# Reshaping a minibinder against a DUF1266 domain-containing protein

The surface covered by the binder consists of helices and adjoining loops, where hydrophobic side chains lie among charged ones. It belongs to a DUF1266 domain-containing protein from the Terrabacteria group, and the 68-residue minibinder meets it mainly through its second and third helices. All structures and binding outcomes described here are computational predictions, not experimental measurements.

Target sequence: MSSKQATLDPTDLWGLALGAVLFEMNGYDAANNYEIEPTEENLEAIRRSLKRGWGIESTEDLMDNLRWLQEEGHRTSFYEMRSFLSTLSMADQSAFLETLPKNTEKHMQYILVKAYMHKLPLAGIAAWDFGRYVDLCRMGAFVGYISEETSWELIRKVAVVAQESYSGWLEYGISYVAGRQFWLGTISEEKAKQHTDYVRSLVLNKDSLWRRLDWNLKLVDEEEAEEAAEAEEVEAEAVETVVVEKEELEAEAMETVVAETVEVQTEAVESEIAQAEPAEVTAKDAETEHIEVATEEAETETRQK

Starting binder sequence: MRRRFRFSSRNFSPKELEAAKKAKEKAHELIEEADIDEDAKEYLRDYVDSRDPDRIFIFYWFLEKILN

Predicted structure:
């Protein structure tokens, strides 16, 4: 029983919208809040996708994966690579990349991190983890691993973190696409354009959830904010370290742009990505509409969290 | 309550403010030249105008990613 979404309040819609790129890619309709008709065919398709992509066959499996996305996700690998590159001069970063075996996932990931580390906020590619978190909540509720109520409660929690991590839907959307590229471990011009086009549509189409919802919507009242602050104290030690690093990176980027025009900076990012030659373009194209969310390597049926 | 980015975003030099103004002007030029309807342009104008100086340089890059 997963249907009654026609009357979602703005807070739930805001959290749902964090999954919008993925939901659009999977062909779900924003007009009914990405609701999936609960036919036997759809239930089986979603169960299969959760199992193949995430190893999810139970409530416990779902909660384990949600915890991994909440506590770790792919963003932590991105943060570690960014932290390492930040210890190097620009010349030493380029030299380091040349030491990596060409056409490997690690090499492509470092190229991506170098290209994005001064363009994304400190949260980096966390949008990828947040969007997948929302997707798992909705799919898990659809197949009955958690209740609709639990799903929305979990989504509200991640929504607060996402709102604190980014400054707007466009920033969130580009960070989500970057995260997907990082997960793929390759740069496909076709797939990059395809996913950027979803972000473009969500930002520019007045009927999309991103156009209907102000990024700065108030998500919690004072009591909920106090509970979130307690949980955040544990994360705040890690976030304070990341925030200090972000402020330093932003100051450096600001100084660089003051010395040069914005146009020069744009060329550097695209040039680095284009030089990465996506040798594995076809390796990830076999992802099904939903399975892309559920796996790090897309086709592996043996993929575990 | 929420921690703001006080260290890097509060005190900009005159050069930084002038560069941010130029970046914002370029973002507006990109928006006006884009082949998108007026409703979308209005949305993007408001988005650009609400960006702090330290975000406008990054935001211009985002605009190019989606408008080109």
């Amino acid at each position: 029983m997963s249907s009654k979404q026609a009357t979602l309040d703005p807070t739930d819609l805001w959290g749902l919208a964090l999954g919008a790129v993925l939901f659009e890619m999977n062909g779900y309709d924003a007009a009914n809040n990405y609701e999936i008709e609960p036919t036997e065919e759809n239930l089986e398709a979603i169960r299969r996708s959760l199992k193949r992509g995430w190893g999810i066959e139970s409530t416990e499996d779902l909660m384990d994966n949600l915890r991994w996305l909440q506590e770790e996700g792919h963003r932590t690998s991105f943060y570690e690579m960014r932290s390492f590159l930040s210890t190097l001069s620009m010349a030493d970063q380029s030299a380091f990349l040349e030491t990596l075996p060409k056409n490997t996932e690690k090499h492509m990931q470092y190229i991506l991190v170098k290209a994005y580390m001064h363009k994304l906020p400190l949260a980096g590619i966390a949008a990828w983890d947040f969007g997948r978190y929302v997707d798992l909540c909705r799919m898990g509720a659809f197949v009955g691993y958690i209740s609709e109520e639990t799903s929305w409660e979990l989504i509200r929690k991640v929504a607060v973190v996402a709102q604190e991590s980014y400054s707007g839907w466009l920033e969130y959307g580009i960070s989500y696409v970057a995260g997907r590229q990082f997960w793929l471990g390759t740069i496909s011009e076709e797939k990059a354009k395809q996913h950027t086009d979803y972000v473009r549509s969500l930002v520019l189409n007045k009927d999309s959830l991103w156009r209907r919802l102000d990024w700065n919507l108030k998500l919690v009242d004072e009591e909920e904010a106090e509970e979130a602050a307690e949980a955040e104290e544990v994360e705040a030690e890690a976030v304070e370290t990341v925030v200090v690093e972000k402020e330093e990176l932003e100051a450096e980027a600001m100084e660089t742009v003051v010395a040069e025009t914005v146009e020069v900076q744009t060329e550097a990012v695209e040039s680095e990505i284009a030089q990465a030659e996506p040798a594995e373009v076809t390796a990830k194209d076999a992802e099904t509409e939903h399975i892309e969310v559920a796996t790090e390597e897309a086709e592996t049926e043996t993929r575990q969290k | 309550m929420r921690r703001r980015f006080r260290f890097s975003s509060r005190n900009f030099s005159p050069k930084e403010l002038e560069a941010a103004k130029k970046a914002k002007e370029k973002a507006h030029e990109l928006i006006e030249e884009a082949d998108i309807d007026e409703d979308a342009k209005e949305y993007l104008r408001d988005y650009v105008d609400s960006r702090d100086p330290d975000r406008i340089f990054i935001f211009y890059w985002f605009l190019e990613k989606i408008l080109n």

Each step edits the running best, which is initially the starting binder.

## 1. Positions 12, 19, 44 and 57

The modeled complex suggests that leucine in place of Phe12, serine in place of Ala19, alanine in place of Leu44 and tyrosine in place of Phe57 together leave binding about the same. Positions 12 and 19 make no lasting contact, Ala44 only grazes target Leu204 where leucine packed, and position 57 loses a faint contact with target Gln265. Binder Arg51 loses its hydrogen bonds to target Ser167, while new backbone bonds to target Arg200 may compensate. The edits are dropped.

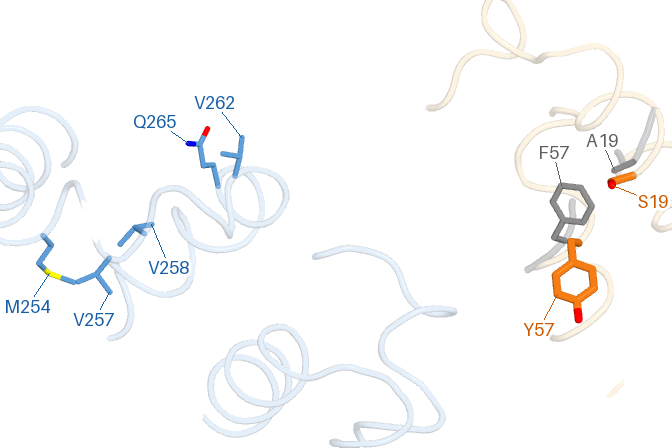
Tyrosine in place of Phe57 and serine in place of Ala19, with old side chains gray, new ones orange, and target residues, including Val257 and Gln265, blue. In every panel, a dashed line is a polar contact in that particular model; a bond that most other predictions lack is treated as absent in the text.

## 2. Positions 43, 47, 51 and 64

With aspartate in place of Tyr43, phenylalanine in place of Tyr47, glutamine in place of Arg51 and serine in place of Glu64, the interface is predicted to become far weaker. Beforehand, Tyr43 rests against target Val203 and Arg211, Tyr47 covers target Gly168 and Leu170, and Arg51 hydrogen-bonds to target Ser167; Glu64 has no stable partner. The variant cannot be placed reliably on the target, plausibly because several anchors change at once. It is discarded.

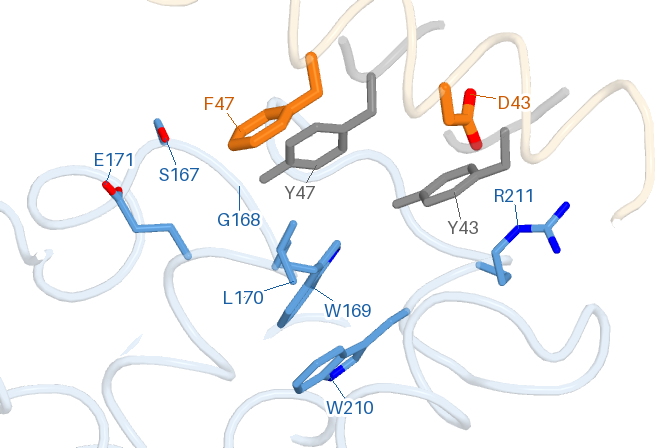
Phenylalanine in place of Tyr47 and aspartate in place of Tyr43, with target Gly168, Leu170 and Arg211.

## 3. Position 58

Introduced into the running best, alanine in place of Ile58 produces a large gain in predicted binding. Both side chains contact target Lys119 from the third helix, but the binder settles differently. Its Tyr47 gains hydrogen bonds to the backbone of target Trp169 and Leu170, and its Arg55 to that of target Lys119, although its Trp61 leaves target Ile174. The smaller residue probably permits a closer fit. This variant becomes the running best.

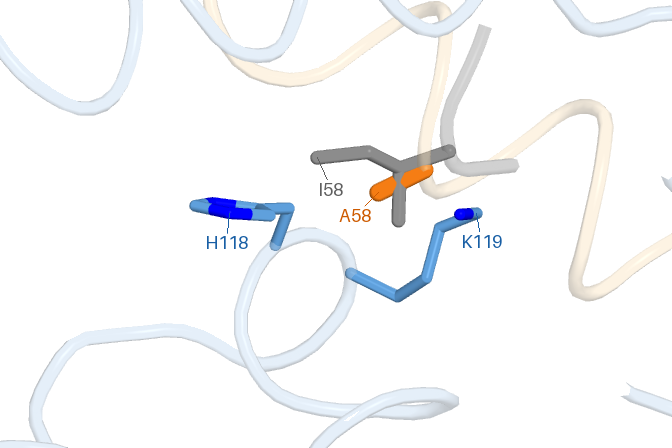
Alanine in place of Ile58, with target His118 and Lys119.

## 4. Positions 2, 10, 40 and 65

For the variant with isoleucine in place of Arg2, serine in place of Arg10, lysine in place of Ala40 and glutamate in place of Lys65, computed binding is far worse. Position 2 remains unengaged, and position 10 loses a salt bridge to target Glu250. Lys40 brings a long, charged side chain against hydrophobic target Leu204, while Glu65 only brushes target Ile174, where lysine packed. Either mismatch could matter, but neither is tested alone. The edits are rejected.

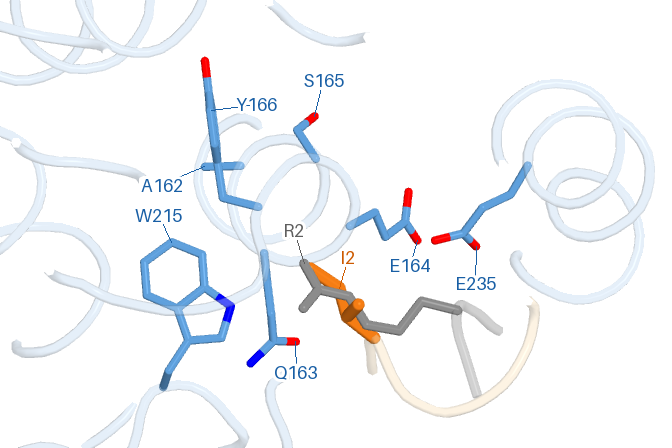
Isoleucine in place of Arg2, with target Glu164, Tyr166 and Trp215.

## 5. Position 4

Judged against the running best, alanine in place of Arg4 confers no appreciable change in predicted binding. The arginine has no persistent partner and the alanine scarcely reaches target Glu164, so this loop position seems to contribute little. Arg4 stays.

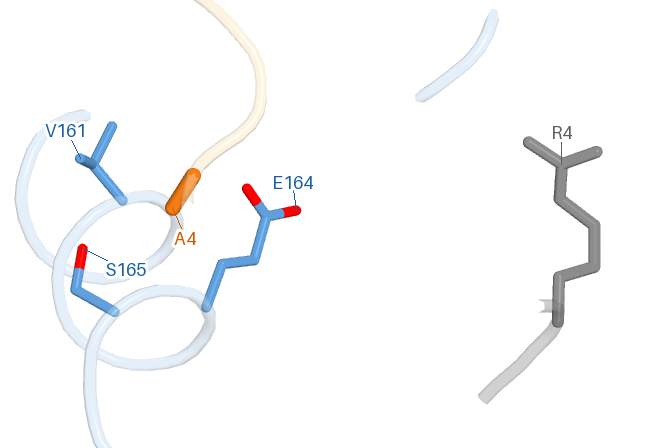
Alanine in place of Arg4, with target Val161, Glu164 and Ser165 and the old binder overlaid on the new pose.

## 6. Position 57

Consider leucine in place of Phe57, which is expected to leave binding much as it is. The phenylalanine, in the third helix, lies against target Val257, whereas leucine finds no lasting contact. Binder Tyr47 also loses its bond to the backbone of target Trp169. Both losses appear tolerable, but the edit is not kept.

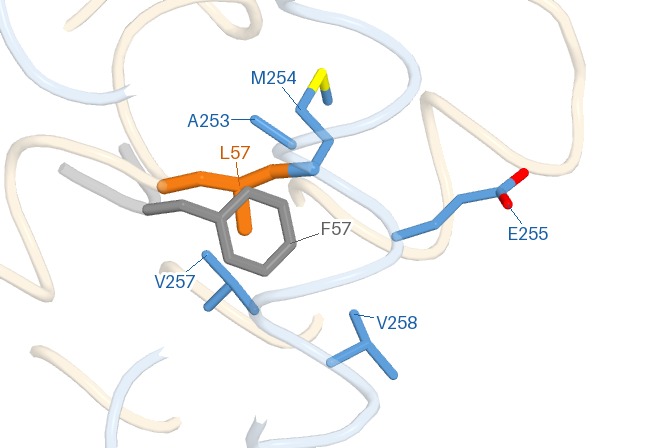
Leucine in place of Phe57, with target Met254, Val257 and Val258.

## 7. Position 10

The modeled complex suggests that histidine in place of Arg10 hardly changes binding. This loop position gives up its salt bridge to target Glu250 without replacement. The bridge thus seems dispensable, and its loss is unlikely to explain step 4 alone. The running best stands.

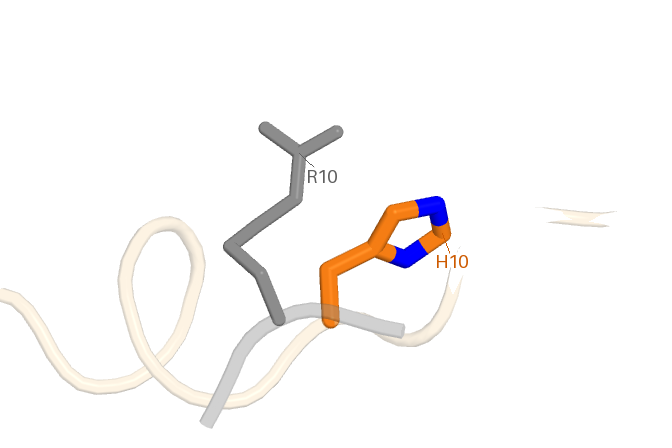
Histidine in place of Arg10, with the old binder overlaid on the new pose and no target residue near enough to draw.

## 8. Position 26

With tyrosine in place of Lys26, the predicted interface becomes neither clearly stronger nor weaker. Neither side chain engages the target consistently from this site in the first helix, which fits the result. Lys26 is retained.

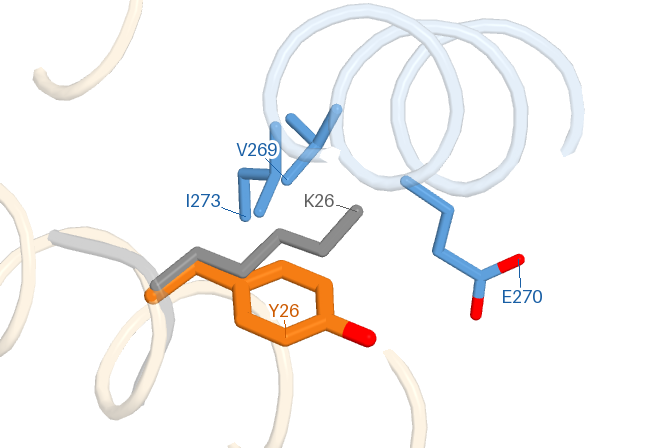
Tyrosine in place of Lys26, with target Val269, Glu270 and Ile273 and the old binder overlaid on the new pose.

## 9. Position 55

Introduced into the running best, glutamine in place of Arg55 produces a gain in modeled binding. The arginine, in the third helix, forms a salt bridge with target Glu171 and a hydrogen bond to the backbone of target Lys119. Glutamine merely skims target Ser167, and binder Leu63 slips off target Leu170. These losses do not explain the gain, though a shorter, neutral residue may be easier to accommodate. The edit is carried forward.

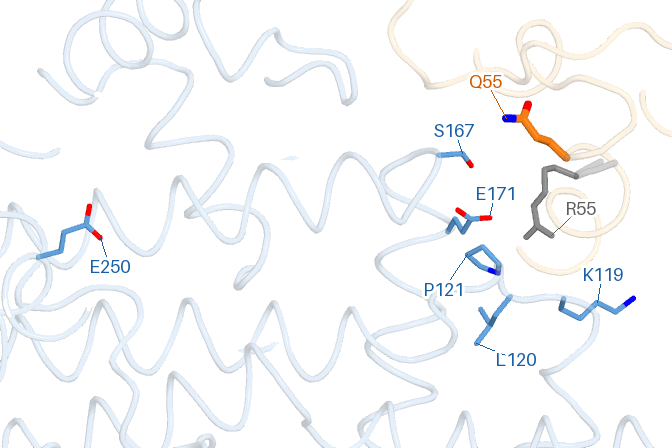
Glutamine in place of Arg55, with target Lys119, Ser167 and Glu171.

## 10. Positions 5, 17, 62 and 65

For the variant with proline in place of Phe5, glutamate in place of Leu17, alanine in place of Phe62 and leucine in place of Lys65, predicted binding is better. Positions 5 and 17 lack stable contacts before and after. Phe62 spans target Lys119, Leu120, Leu170, Glu171 and Ile174, of which alanine keeps only Leu170 and Ile174. Leu65 preserves the contact with target Ile174 using a wholly nonpolar side chain.

Binder Ala58 leaves target Lys119, while binder Tyr47 gains packing against target Gly168 and Glu171 and a hydrogen bond to the latter. Removing the ring at position 62 may make room for this, although no single edit can be credited. All four enter the running best.

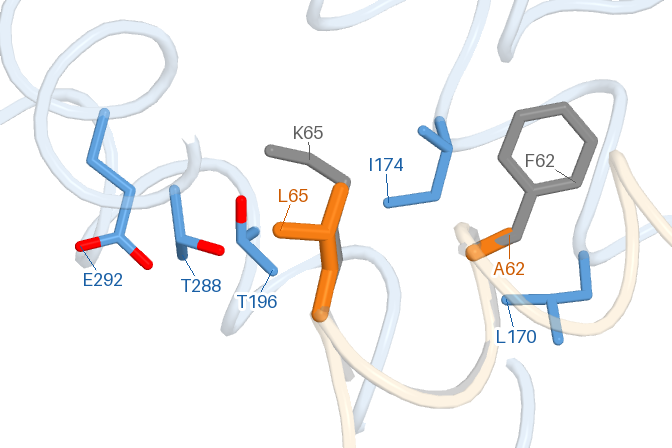
Alanine in place of Phe62 and leucine in place of Lys65, with target Leu170, Ile174 and Thr196 and the old binder overlaid on the new pose.

## 11. Positions 4, 59, 63 and 67

Judged against the running best, glutamine in place of Arg4, arginine in place of Phe59, methionine in place of Leu63 and serine in place of Leu67 confer greatly diminished predicted binding. Phe59 and Leu63 both cover target Leu170, and neither replacement does. Position 67 loses a marginal contact with target Arg200, and binder Tyr47 loses its bonds to the target backbone. A new hydrogen bond from Gln4 to target Arg75 does not make up the difference. Disrupted hydrophobic packing is a likely cause, and the variant is set aside.

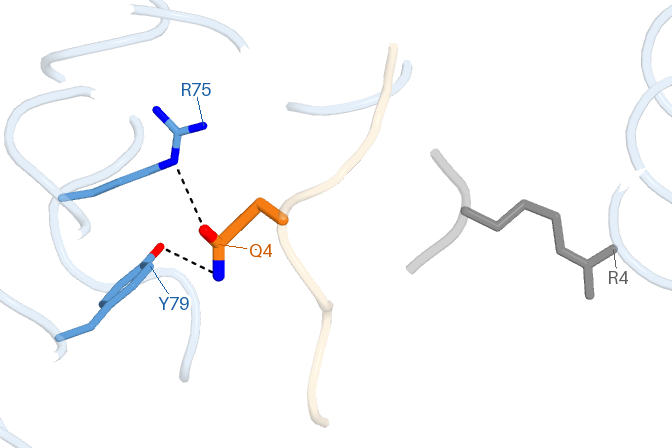
Glutamine in place of Arg4, with target Arg75 and Tyr79 and the old binder overlaid on the new pose.

## 12. Position 57

Consider histidine in place of Phe57, which is predicted to worsen binding sharply. Phe57 now lies against target Gln265, a contact histidine does not keep, and binder Tyr47 and Arg51 both disengage from target Glu171. Leucine and tyrosine also lacked stable contacts here without an evident penalty, so the direct loss is an incomplete explanation. The more polar histidine may unsettle the helix, or this running best may be more sensitive than earlier ones. Phe57 stays.

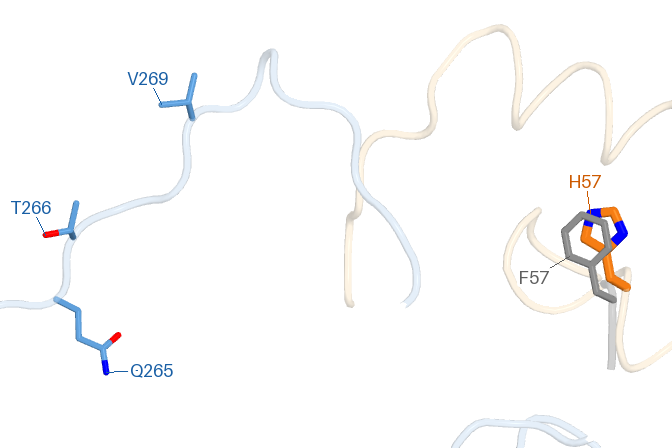
Histidine in place of Phe57, with target Gln265, Thr266 and Val269.

## 13. Position 52

The modeled complex suggests that threonine in place of Asp52 leaves binding essentially unchanged. Although this loop position adjoins binder Arg51, neither residue placed here holds on to the target, and the negative charge appears unnecessary. The edit is not adopted.

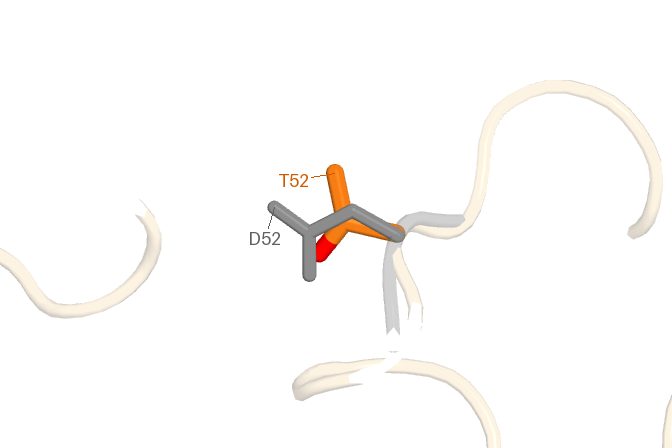
Threonine in place of Asp52, with no target residue close enough to show.

## 14. Position 12

With tyrosine in place of Phe12, the interface is expected to remain about as strong. Neither ring makes a lasting target contact from this loop, so the added hydroxyl apparently has nothing to engage. The running best is unchanged.

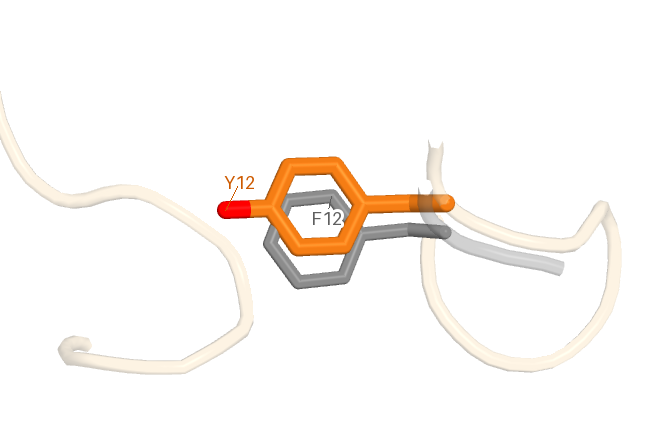
Tyrosine in place of Phe12, with no target residue within drawing range.

## 15. Positions 26, 63, 66 and 68

Introduced into the running best, glutamine in place of Lys26, glutamate in place of Leu63, phenylalanine in place of Ile66 and aspartate in place of Asn68 produce a large loss in computed binding. Positions 26 and 68 have little or no contact to lose. Ile66, however, nestles among target Leu170, Val199, Arg200 and Val203, whereas phenylalanine makes only glancing contacts. Glu63 abandons target Leu170, and binder Tyr47 separates from target Glu171. Charge at position 63 and bulk at 66 probably suit this patch poorly, though their effects cannot be separated. The edits are discarded.

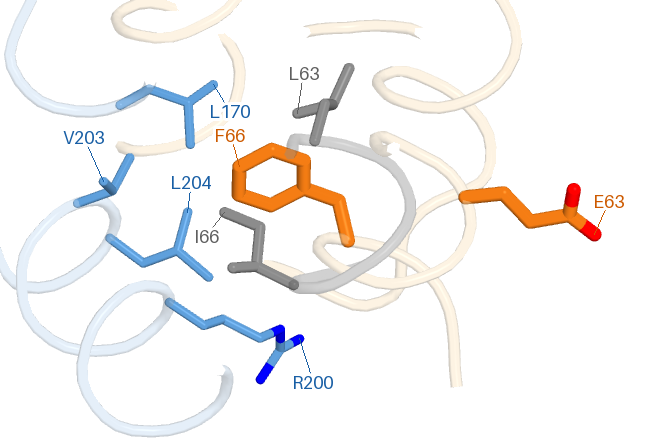
Phenylalanine in place of Ile66 and glutamate in place of Leu63, with target Leu170, Arg200, Val203 and Leu204 and the old binder overlaid on the new pose.

## What the target asks of a binder

The best design overall carries the edits of steps 3, 9 and 10. Its interface is confidently modeled, and it is predicted to bind far better than the starting binder.

Final binder sequence: MRRRPRFSSRNFSPKEEEAAKKAKEKAHELIEEADIDEDAKEYLRDYVDSRDPDQIFAFYWALELILN

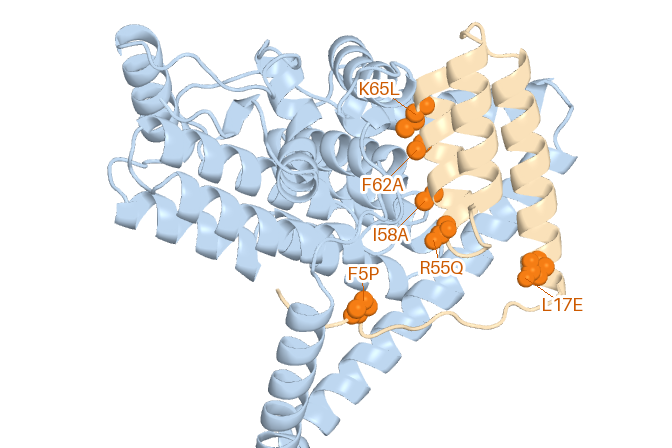
The whole final complex, with the target pale blue, the binder pale orange and side chains that differ from the start as orange spheres.

The predictions favor a nonpolar face over the target's hydrophobic residues. Binder Phe59, Ala62, Leu63 and Ile66 surround target Leu170; binder Trp61, Ala62 and Leu65 cover target Ile174; and binder Ile36, Ala40 and Leu44 meet target Leu204. Polar contacts complete the interface. Binder Tyr47 hydrogen-bonds to target Glu171 and the neighboring backbone, binder Arg51 engages target Ser167 and Glu171, and binder Asp39 and Tyr43 meet target Arg211.

They also favor modest side chains along part of the third helix: alanine at 58, glutamine rather than arginine at 55 and, within a group of edits, alanine at 62. They disfavor histidine at 57 and, on the evidence of combined edits only, charge at 40, 59 or 63, glutamate at 65, an aromatic ring at 66, and the joint replacement of Tyr43, Tyr47 and Arg51. Single edits at peripheral positions 4, 10, 12, 26 and 52 make little predicted difference, whereas every predicted gain involves a smaller side chain where the third helix meets the target.